A lone tyrosine is the only aromatic residue in a helical site on the DUF2383 domain-containing protein from Alphaproteobacteria, the target of this antibody Fv. All structures and outcomes here are computed predictions, so experiments might show something different.

The target sequence: MDKAMALAHLALAERHIARGYEHLASQTRIVANLENAGHDTAMAQSLLETFRDIQRIHLADRDRIKRELAAFPGHS

The starting binder: VH: QVQLVESGGGVVQPGRSLRLSCAASGFTFSNATMHWVRQAPGKGLEWVAVINHNGSKEYSVDSVKGRFTISRDNSKNTLFLQMNSLRAEDTAVYYCAKRTLTVNAGIILSVWGQGTTVTVSS VL: QSVLTQPPSVSAAPGQKVTISCSGSSSIIGGRGFSWYQQLPGTAPKLLIYDDSKRPSGIPDRFSGSKSGTSTTLGITGLQTGDEADYYCGTGDKVTSAWVFGGGTKLTVL

Co-folded model of the target and the binder:
């Protein structure tokens, strides 16, 4: 993989991370509103955990790409 | 009245085990993510572990991984911390705390117990 | 190691104002929203400020919070001797569910 491709892949990973934090914030508000209204939160909390799992994947992908970028010759 | 009461602290020798309990009342315990936080004498607060509402996910600080296990029994409204292979540096007051999510997507530790003291001494 | 930095101590006379700073990397926690905790001598911590600037019921308005960039600040006006305590900022990691506290600030009212 050349450096230009790795930089493009990094930009995509950063967009996924930003979108993932938006989903986490939205779902956090949903859980909070359900709890304040005295409703069951089990399904909403399960979805929140799913969004956390997906976000961990996005963060790991970015970290991998950063390591690849640091390894390019003439580099760094 | 929302309340958390810790118990099970004591004086133990290094390498021994101790189990802490936290009795919860005044809220739907099975909806709540719960934490353990400790404070060594004269030191600041240190987060120890978290468990989600149904016990399916848990995390802990690296210094206790493999030695401490957080668990819960929702039928008894009780949070636990099993502490194995205790070391002198585990000496602390141990608090349980309830996480609350806010309508502004915030995360807070809204309710705290009064703590139970663990002393690990030769 | 704590990723939230607070001054180790602050002091002022009764009736005066102090501020306590808390700063950290925005990338480490993955989110926003800081809370402040008061720990009076020999007692459990108590929530003082949440969502950067909001007060729970029962907290007097001489306690305030603000945020600028990756830094949050607790303000205390009209200092009383009963305000002598340790003050902690904290935030929860939205991804790992781990919690982070600052190192704490001892307030002395002289």
């Amino acid at each position: 993989m050349d450096k230009a491709m790795a930089l493009a892949h990094l930009a995509l990973a950063e967009r996924h991370i930003a979108r993932g934090y938006e989903h986490l914030a939205s779902q956090t508000r949903i859980v909070a509103n359900l709890e304040n209204a005295g409703h069951d939160t089990a399904m909403a909390q399960s979805l929140l955990e799913t969004f956390r799992d997906i976000q961990r994947i996005h963060l790991a992908d970015r970290d991998r790409i950063k390591r690849e970028l640091a390894a390019f010759p003439g580099h760094s | 009245q929302v309340q958390l009461v810790e118990s099970g602290g004591g004086v133990v020798q290094p390498g021994r085990s101790l189990r802490l309990s936290c009795a919860a009342s005044g809220f739907t315990f099975s909806n709540a993510t719960m934490h353990w936080v400790r404070q060594a004498p004269g030191k600041g607060l240190e987060w120890v572990a978290v468990i989600n509402h149904n016990g399916s996910k848990e995390y802990s600080v690296d210094s206790v991984k493999g030695r401490f296990t957080i668990s819960r029994d929702n039928s008894k409204n009780t949070l636990f911390l099993q502490m194995n292979s205790l070391r002198a540096e585990d000496t602390a007051v141990y608090y349980c705390a309830k996480r609350t999510l806010t309508v502004n997507a915030g995360i807070i530790l809204s309710v705290w117990g009064q703590g139970t003291t663990v002393t690990v001494s030769s | 190691q704590s990723v939230l930095t607070q001054p180790p101590s602050v002091s002022a006379a009764p009736g005066q104002k102090v501020t306590i700073s808390c700063s950290g990397s925005s990338s480490i926690i993955g989110g926003r929203g800081f809370s402040w905790y008061q720990q009076l001598p020999g007692t459990a911590p108590k929530l003082l400020i949440y969502d950067d600037s909001k007060r729970p019921s029962g907290i007097p308005d001489r306690f305030s919070g603000s945020k600028s960039g990756t830094s949050t600040t607790l303000g205390i006006t009209g200092l009383q001797t009963g305000d002598e305590a340790d003050y902690y900022c904290g935030t929860g990691d939205k991804v790992t569910s781990a919690w982070v506290f600052g190192g704490g600030t001892k307030l002395t009212v002289l």

Numbering runs sequentially along each chain rather than by an antibody scheme. Binder residues carry VH or VL, and residues without either belong to the target.

At the start, VH Asn31 and VH His53 hydrogen-bond to Gln45, while VH Lys57 and VH Lys98 form salt bridges with Asp53 and Glu35, respectively. CDR-H3 rests against Ala25, Thr28 and Val31, and CDR-L3 meets Tyr21, Arg52, Gln55 and Arg56.

In your opinion, does VH H53Y push affinity up or down? Up, by prediction. The histidine in CDR-H2 both hydrogen-bonds to Gln45 and lies against it, whereas tyrosine keeps only the packing. The larger ring may offer the glutamine a better surface, outweighing the lost bond. This variant becomes the working design.

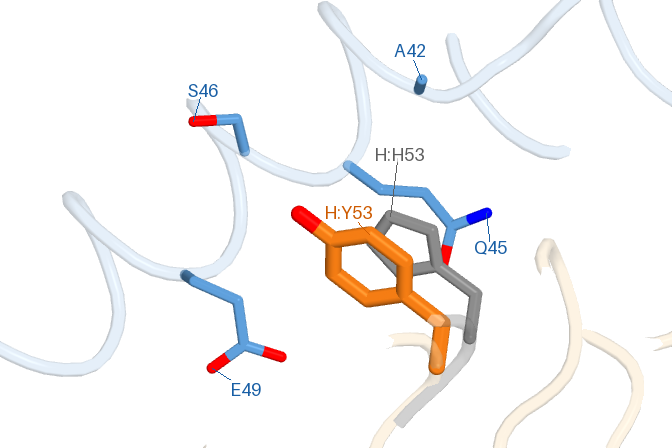
VH H53Y, with the old side chain gray, the new one orange, and target residues Ala42, Gln45, Ser46 and Glu49 blue. In every panel, a dashed line is a polar contact in that particular model; the text counts only contacts that most of the models share.

How would binding shift if the binder took on VH A105I? It is predicted to weaken. Alanine in CDR-H3 nestles against Ala25 and Thr28, but isoleucine keeps only Ala25, although VH Asn31 gains packing against Thr41. A bulky, branched side chain probably fits poorly so near the helix, and the alanine stays.

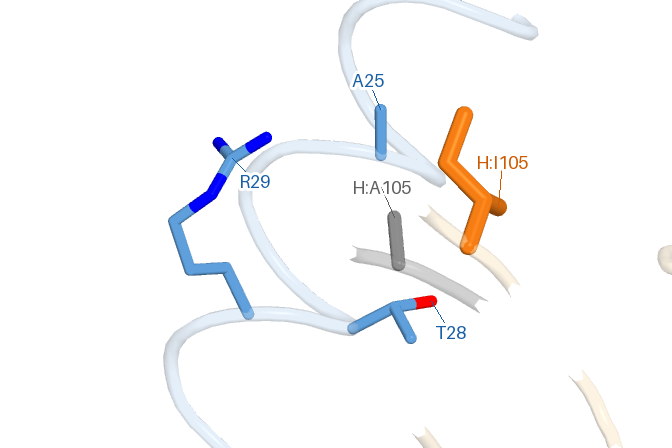
VH A105I beside Ala25, Thr28 and Arg29.

Could VH N104E/G106S give a tighter hold on the target? No, the modelled hold stays similar. Before and after, these CDR-H3 positions only graze Arg29 and Thr28, respectively, and the glutamate forms no salt bridge. VH Ala105 gains contact with Arg29 without evident benefit, and neither mutation is kept.

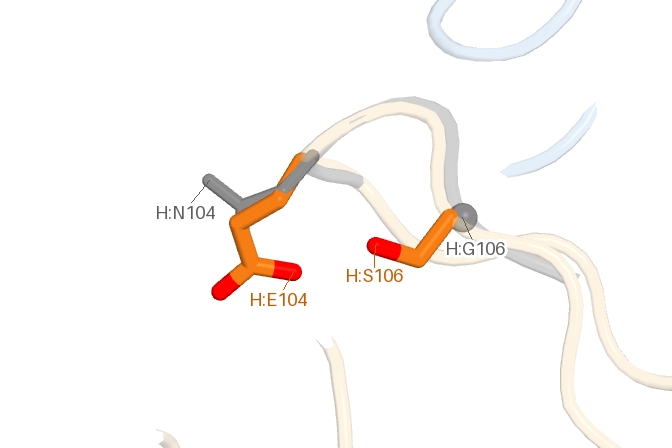
VH N104E/G106S, with no target residue near enough to draw.

What would you expect from VL V95D/T96R? Expect weaker binding. Valine in CDR-L3 packs against Tyr21, Gln55 and Arg56. Aspartate retains a backbone hydrogen bond to Arg56 but packs only against Leu59, while the new arginine, like the threonine, scarcely reaches Arg56. Added contacts between VH Tyr53 and Ala42 do not compensate. Losing the nonpolar valine is a plausible cause, though the mutations are not tested separately. Both are dropped.

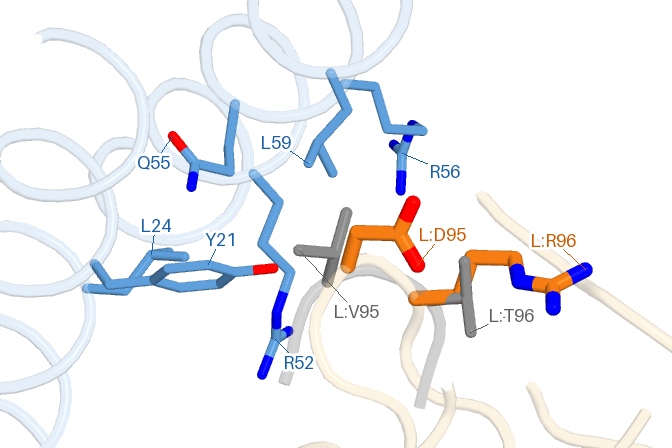
VL V95D/T96R with Tyr21, Leu24, Arg52, Gln55, Arg56 and Leu59.

Does VH Y53H/A105T impair binding? Yes, predicted binding is greatly impaired. Histidine still lies against Gln45, and threonine keeps the alanine's contacts with Ala25 and Thr28, but VH Lys57 loses a salt bridge that it makes with Glu49 in the working design. Undoing the tyrosine probably explains part of the drop, and the branched threonine may add to it. The pair is set aside.

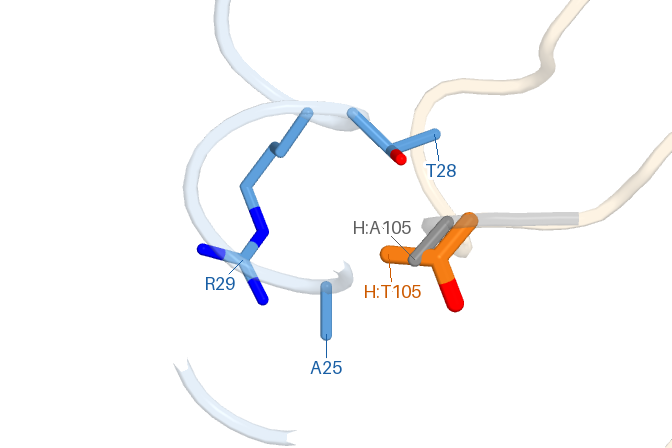
VH A105T near Ala25, Thr28 and Arg29.

Would you say VH Y53S moves affinity up or down? Down, and the predicted fall is large. Tyrosine leans on Gln45, which the short serine hardly reaches. This suggests that the position needs enough bulk to cover the glutamine, and tyrosine remains.

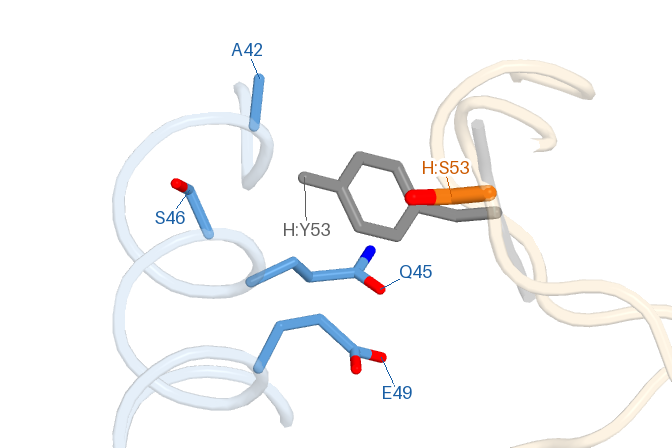
VH Y53S with Ala42, Gln45, Ser46 and Glu49.

How would binding change with VH N31G and VL K94I together? It is predicted to strengthen. Glycine in CDR-H1 gives up the asparagine's hydrogen bond to Thr41 but preserves the backbone bond to Gln45. Isoleucine in CDR-L3 keeps the lysine's backbone bond to Arg52 and adds packing against Tyr21 and Leu24. Nearby, VL Val95 reaches Leu59, and both its backbone and VL Ser97 gain hydrogen bonds to Arg52. Covering the nonpolar patch is an attractive explanation, but neither mutation can be credited alone. Both enter the working design.

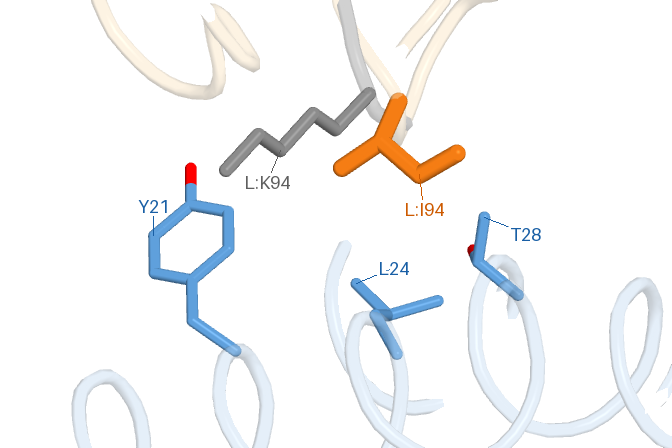
VL K94I beside Tyr21, Leu24 and Thr28.

Could VH L101F tighten the binder's grip? No, the computed grip is much the same. Leucine in CDR-H3 contacts Thr28 and Val31, and phenylalanine extends this to Ala32 and Leu48. However, VH Val103 loses its own contact with Ala32, so gain and loss may cancel. Leucine is retained.

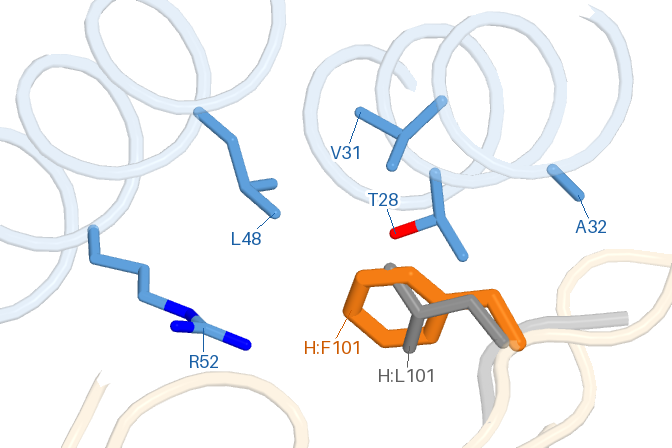
VH L101F among Thr28, Val31, Ala32, Leu48 and Arg52.

What would you expect if VH L101I were applied? Expect far weaker binding. Leucine sits against Thr28 and Val31, but with isoleucine no reliable bound arrangement emerges, leaving no new contacts to interpret. Since phenylalanine is tolerated, branching next to the backbone seems a likelier problem than size. The variant is discarded.

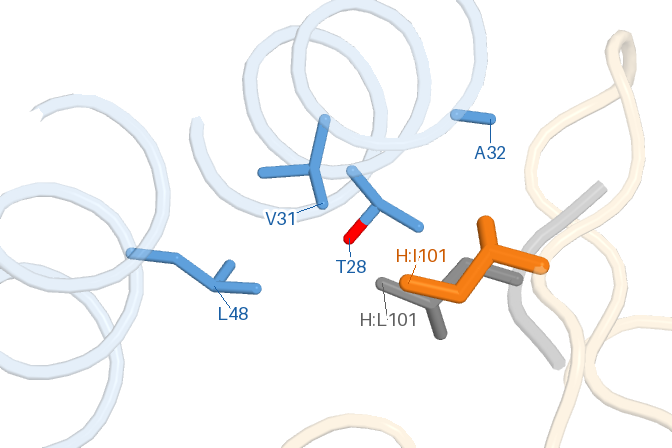
VH L101I with Thr28, Val31, Ala32 and Leu48.

Does VH G106A harm binding? Yes, modelled binding suffers. Either residue only brushes Thr28, but with alanine, VH Val103 leaves Ala32, VL Val95 loses its backbone bond to Arg52, and VL Arg32 approaches the similarly charged Arg29. Glycine may permit a favorable loop shape, yet serine is tolerated here alongside VH N104E, so the cause is uncertain. Glycine stays.

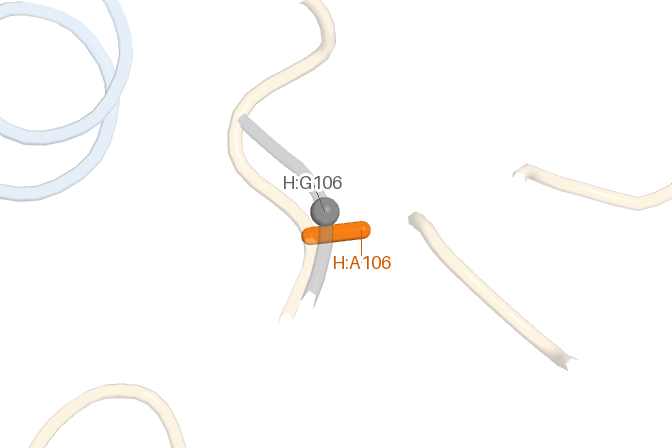
VH G106A, with no target residue close enough to appear.

Which way do you think VL G30M pushes affinity? Neither way, the prediction suggests. Glycine in CDR-L1 has no lasting target contact, and methionine merely skims Tyr21. The hydrogen bonds from VL Val95 and VL Ser97 to Arg52 disappear at little apparent cost. The mutation is not carried forward.

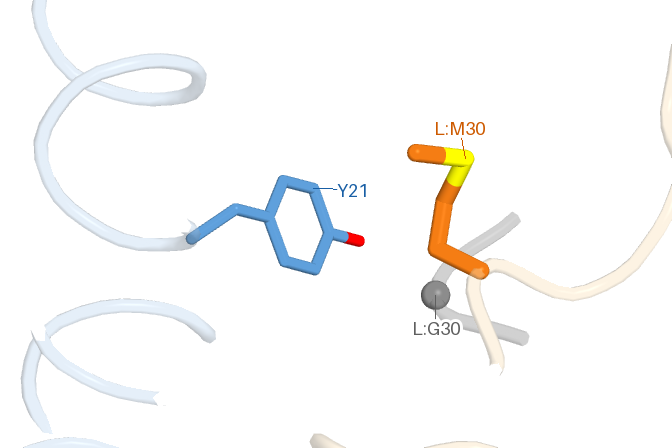
VL G30M near Tyr21.

How would binding respond to VL G33L? It is predicted to strengthen. Neither glycine nor leucine at this CDR-L1 position touches the target consistently, so the contacts do not explain the gain. Leucine might steady the binder's own loops, though that is conjecture. It joins the working design.

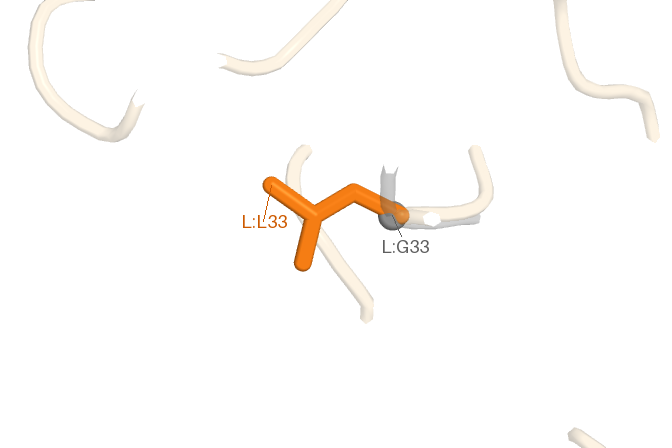
VL G33L, with no target residue within drawing range.

Could VH V103T give a firmer hold? No, the predicted hold stays similar. Valine in CDR-H3 rests on Ala32, and the similarly shaped threonine does likewise. This contact seems to tolerate a hydroxyl in place of a methyl group without profiting from it. Valine remains.

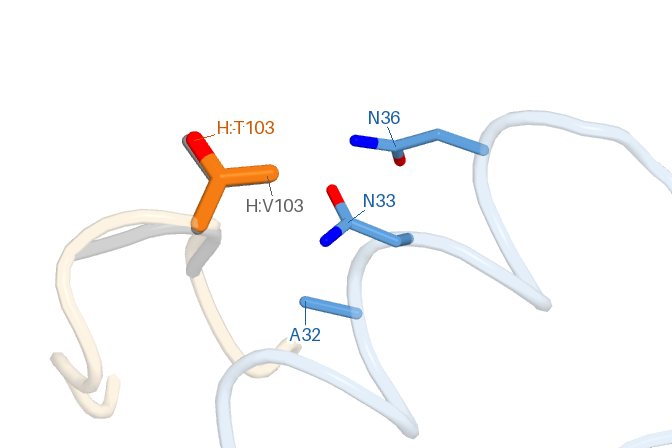
VH V103T beside Ala32, Asn33 and Asn36.

What would you expect of VH R99V? Expect roughly unchanged binding. The CDR-H3 arginine only grazes Gln45, and valine makes no persistent contact. Elsewhere, VH Asn52 settles against Glu49, while VL Val95, VL Thr96 and VL Ser97 lose hydrogen bonds to Arg52. The binder's arginine appears dispensable, but the mutation is not adopted.

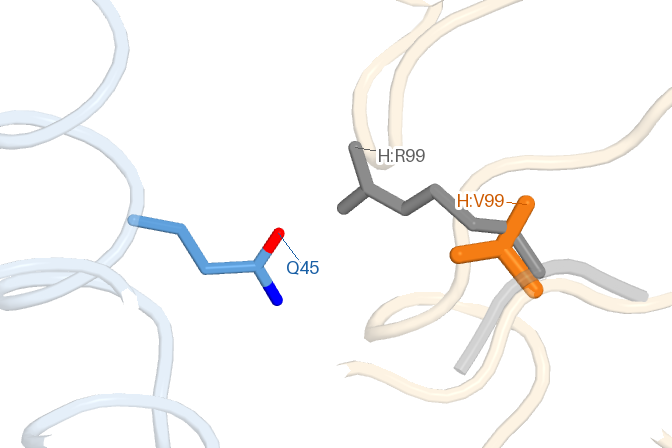
VH R99V with Gln45.

Does VH Y53D impair binding? Yes, computed binding is weaker. Aspartate, like tyrosine, contacts Gln45, but VH Arg99 now lies near the positive Arg52, and VL Val95 and VL Thr96 lose their backbone bonds to that residue. A small, charged group is probably a poor substitute for a broad ring, and tyrosine is kept.

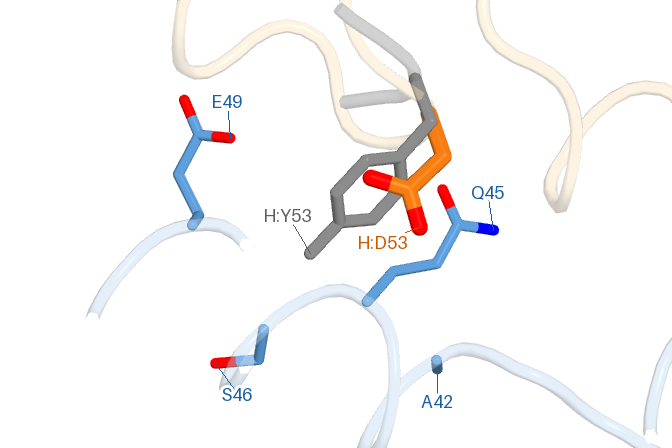
VH Y53D alongside Ala42, Gln45, Ser46 and Glu49.

The best design overall combines VH N31G/H53Y with VL G33L/K94I. It is predicted to bind far better than the starting binder, and its interface is modelled with confidence.

Its sequence: VH: QVQLVESGGGVVQPGRSLRLSCAASGFTFSGATMHWVRQAPGKGLEWVAVINYNGSKEYSVDSVKGRFTISRDNSKNTLFLQMNSLRAEDTAVYYCAKRTLTVNAGIILSVWGQGTTVTVSS VL: QSVLTQPPSVSAAPGQKVTISCSGSSSIIGGRLFSWYQQLPGTAPKLLIYDDSKRPSGIPDRFSGSKSGTSTTLGITGLQTGDEADYYCGTGDIVTSAWVFGGGTKLTVL

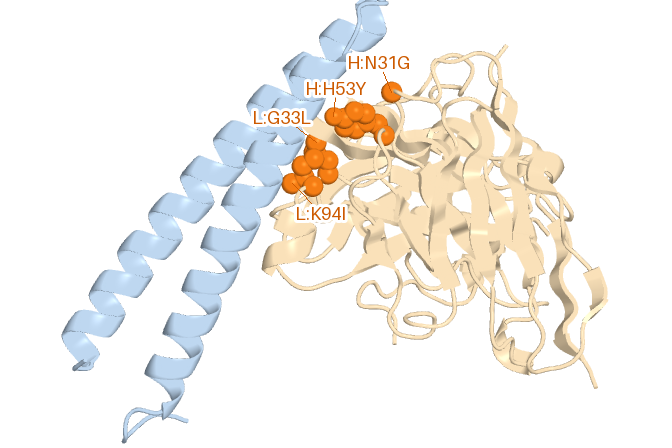
The final complex, with the target pale blue, the binder pale orange, and side chains that differ from the start as orange spheres.

Against this target, the predictions favor well-fitted packing along the helices. At VH 53, tyrosine suits Gln45 better than histidine, aspartate or serine. Leucine or phenylalanine at VH 101 covers Thr28 and Val31, valine or threonine at VH 103 meets Ala32, and a small alanine at VH 105 fits beside Ala25 and Thr28. Nonpolar VL Ile94 and VL Val95 are favored around Tyr21, although the evidence for them, as for VH Gly31, comes from paired mutations. Leucine is preferred to glycine at VL 33 despite making no steady contact.

Around this core, the best model has salt bridges from VH Lys57 to Glu49 and Asp53 and from VH Lys98 to Glu35, plus CDR-L3 hydrogen bonds to Arg52, mostly from the backbone. The predictions argue against isoleucine at VH 101 or VH 105, alanine at VH 106 and, less certainly, threonine at VH 105 and the charged pair VL V95D/T96R.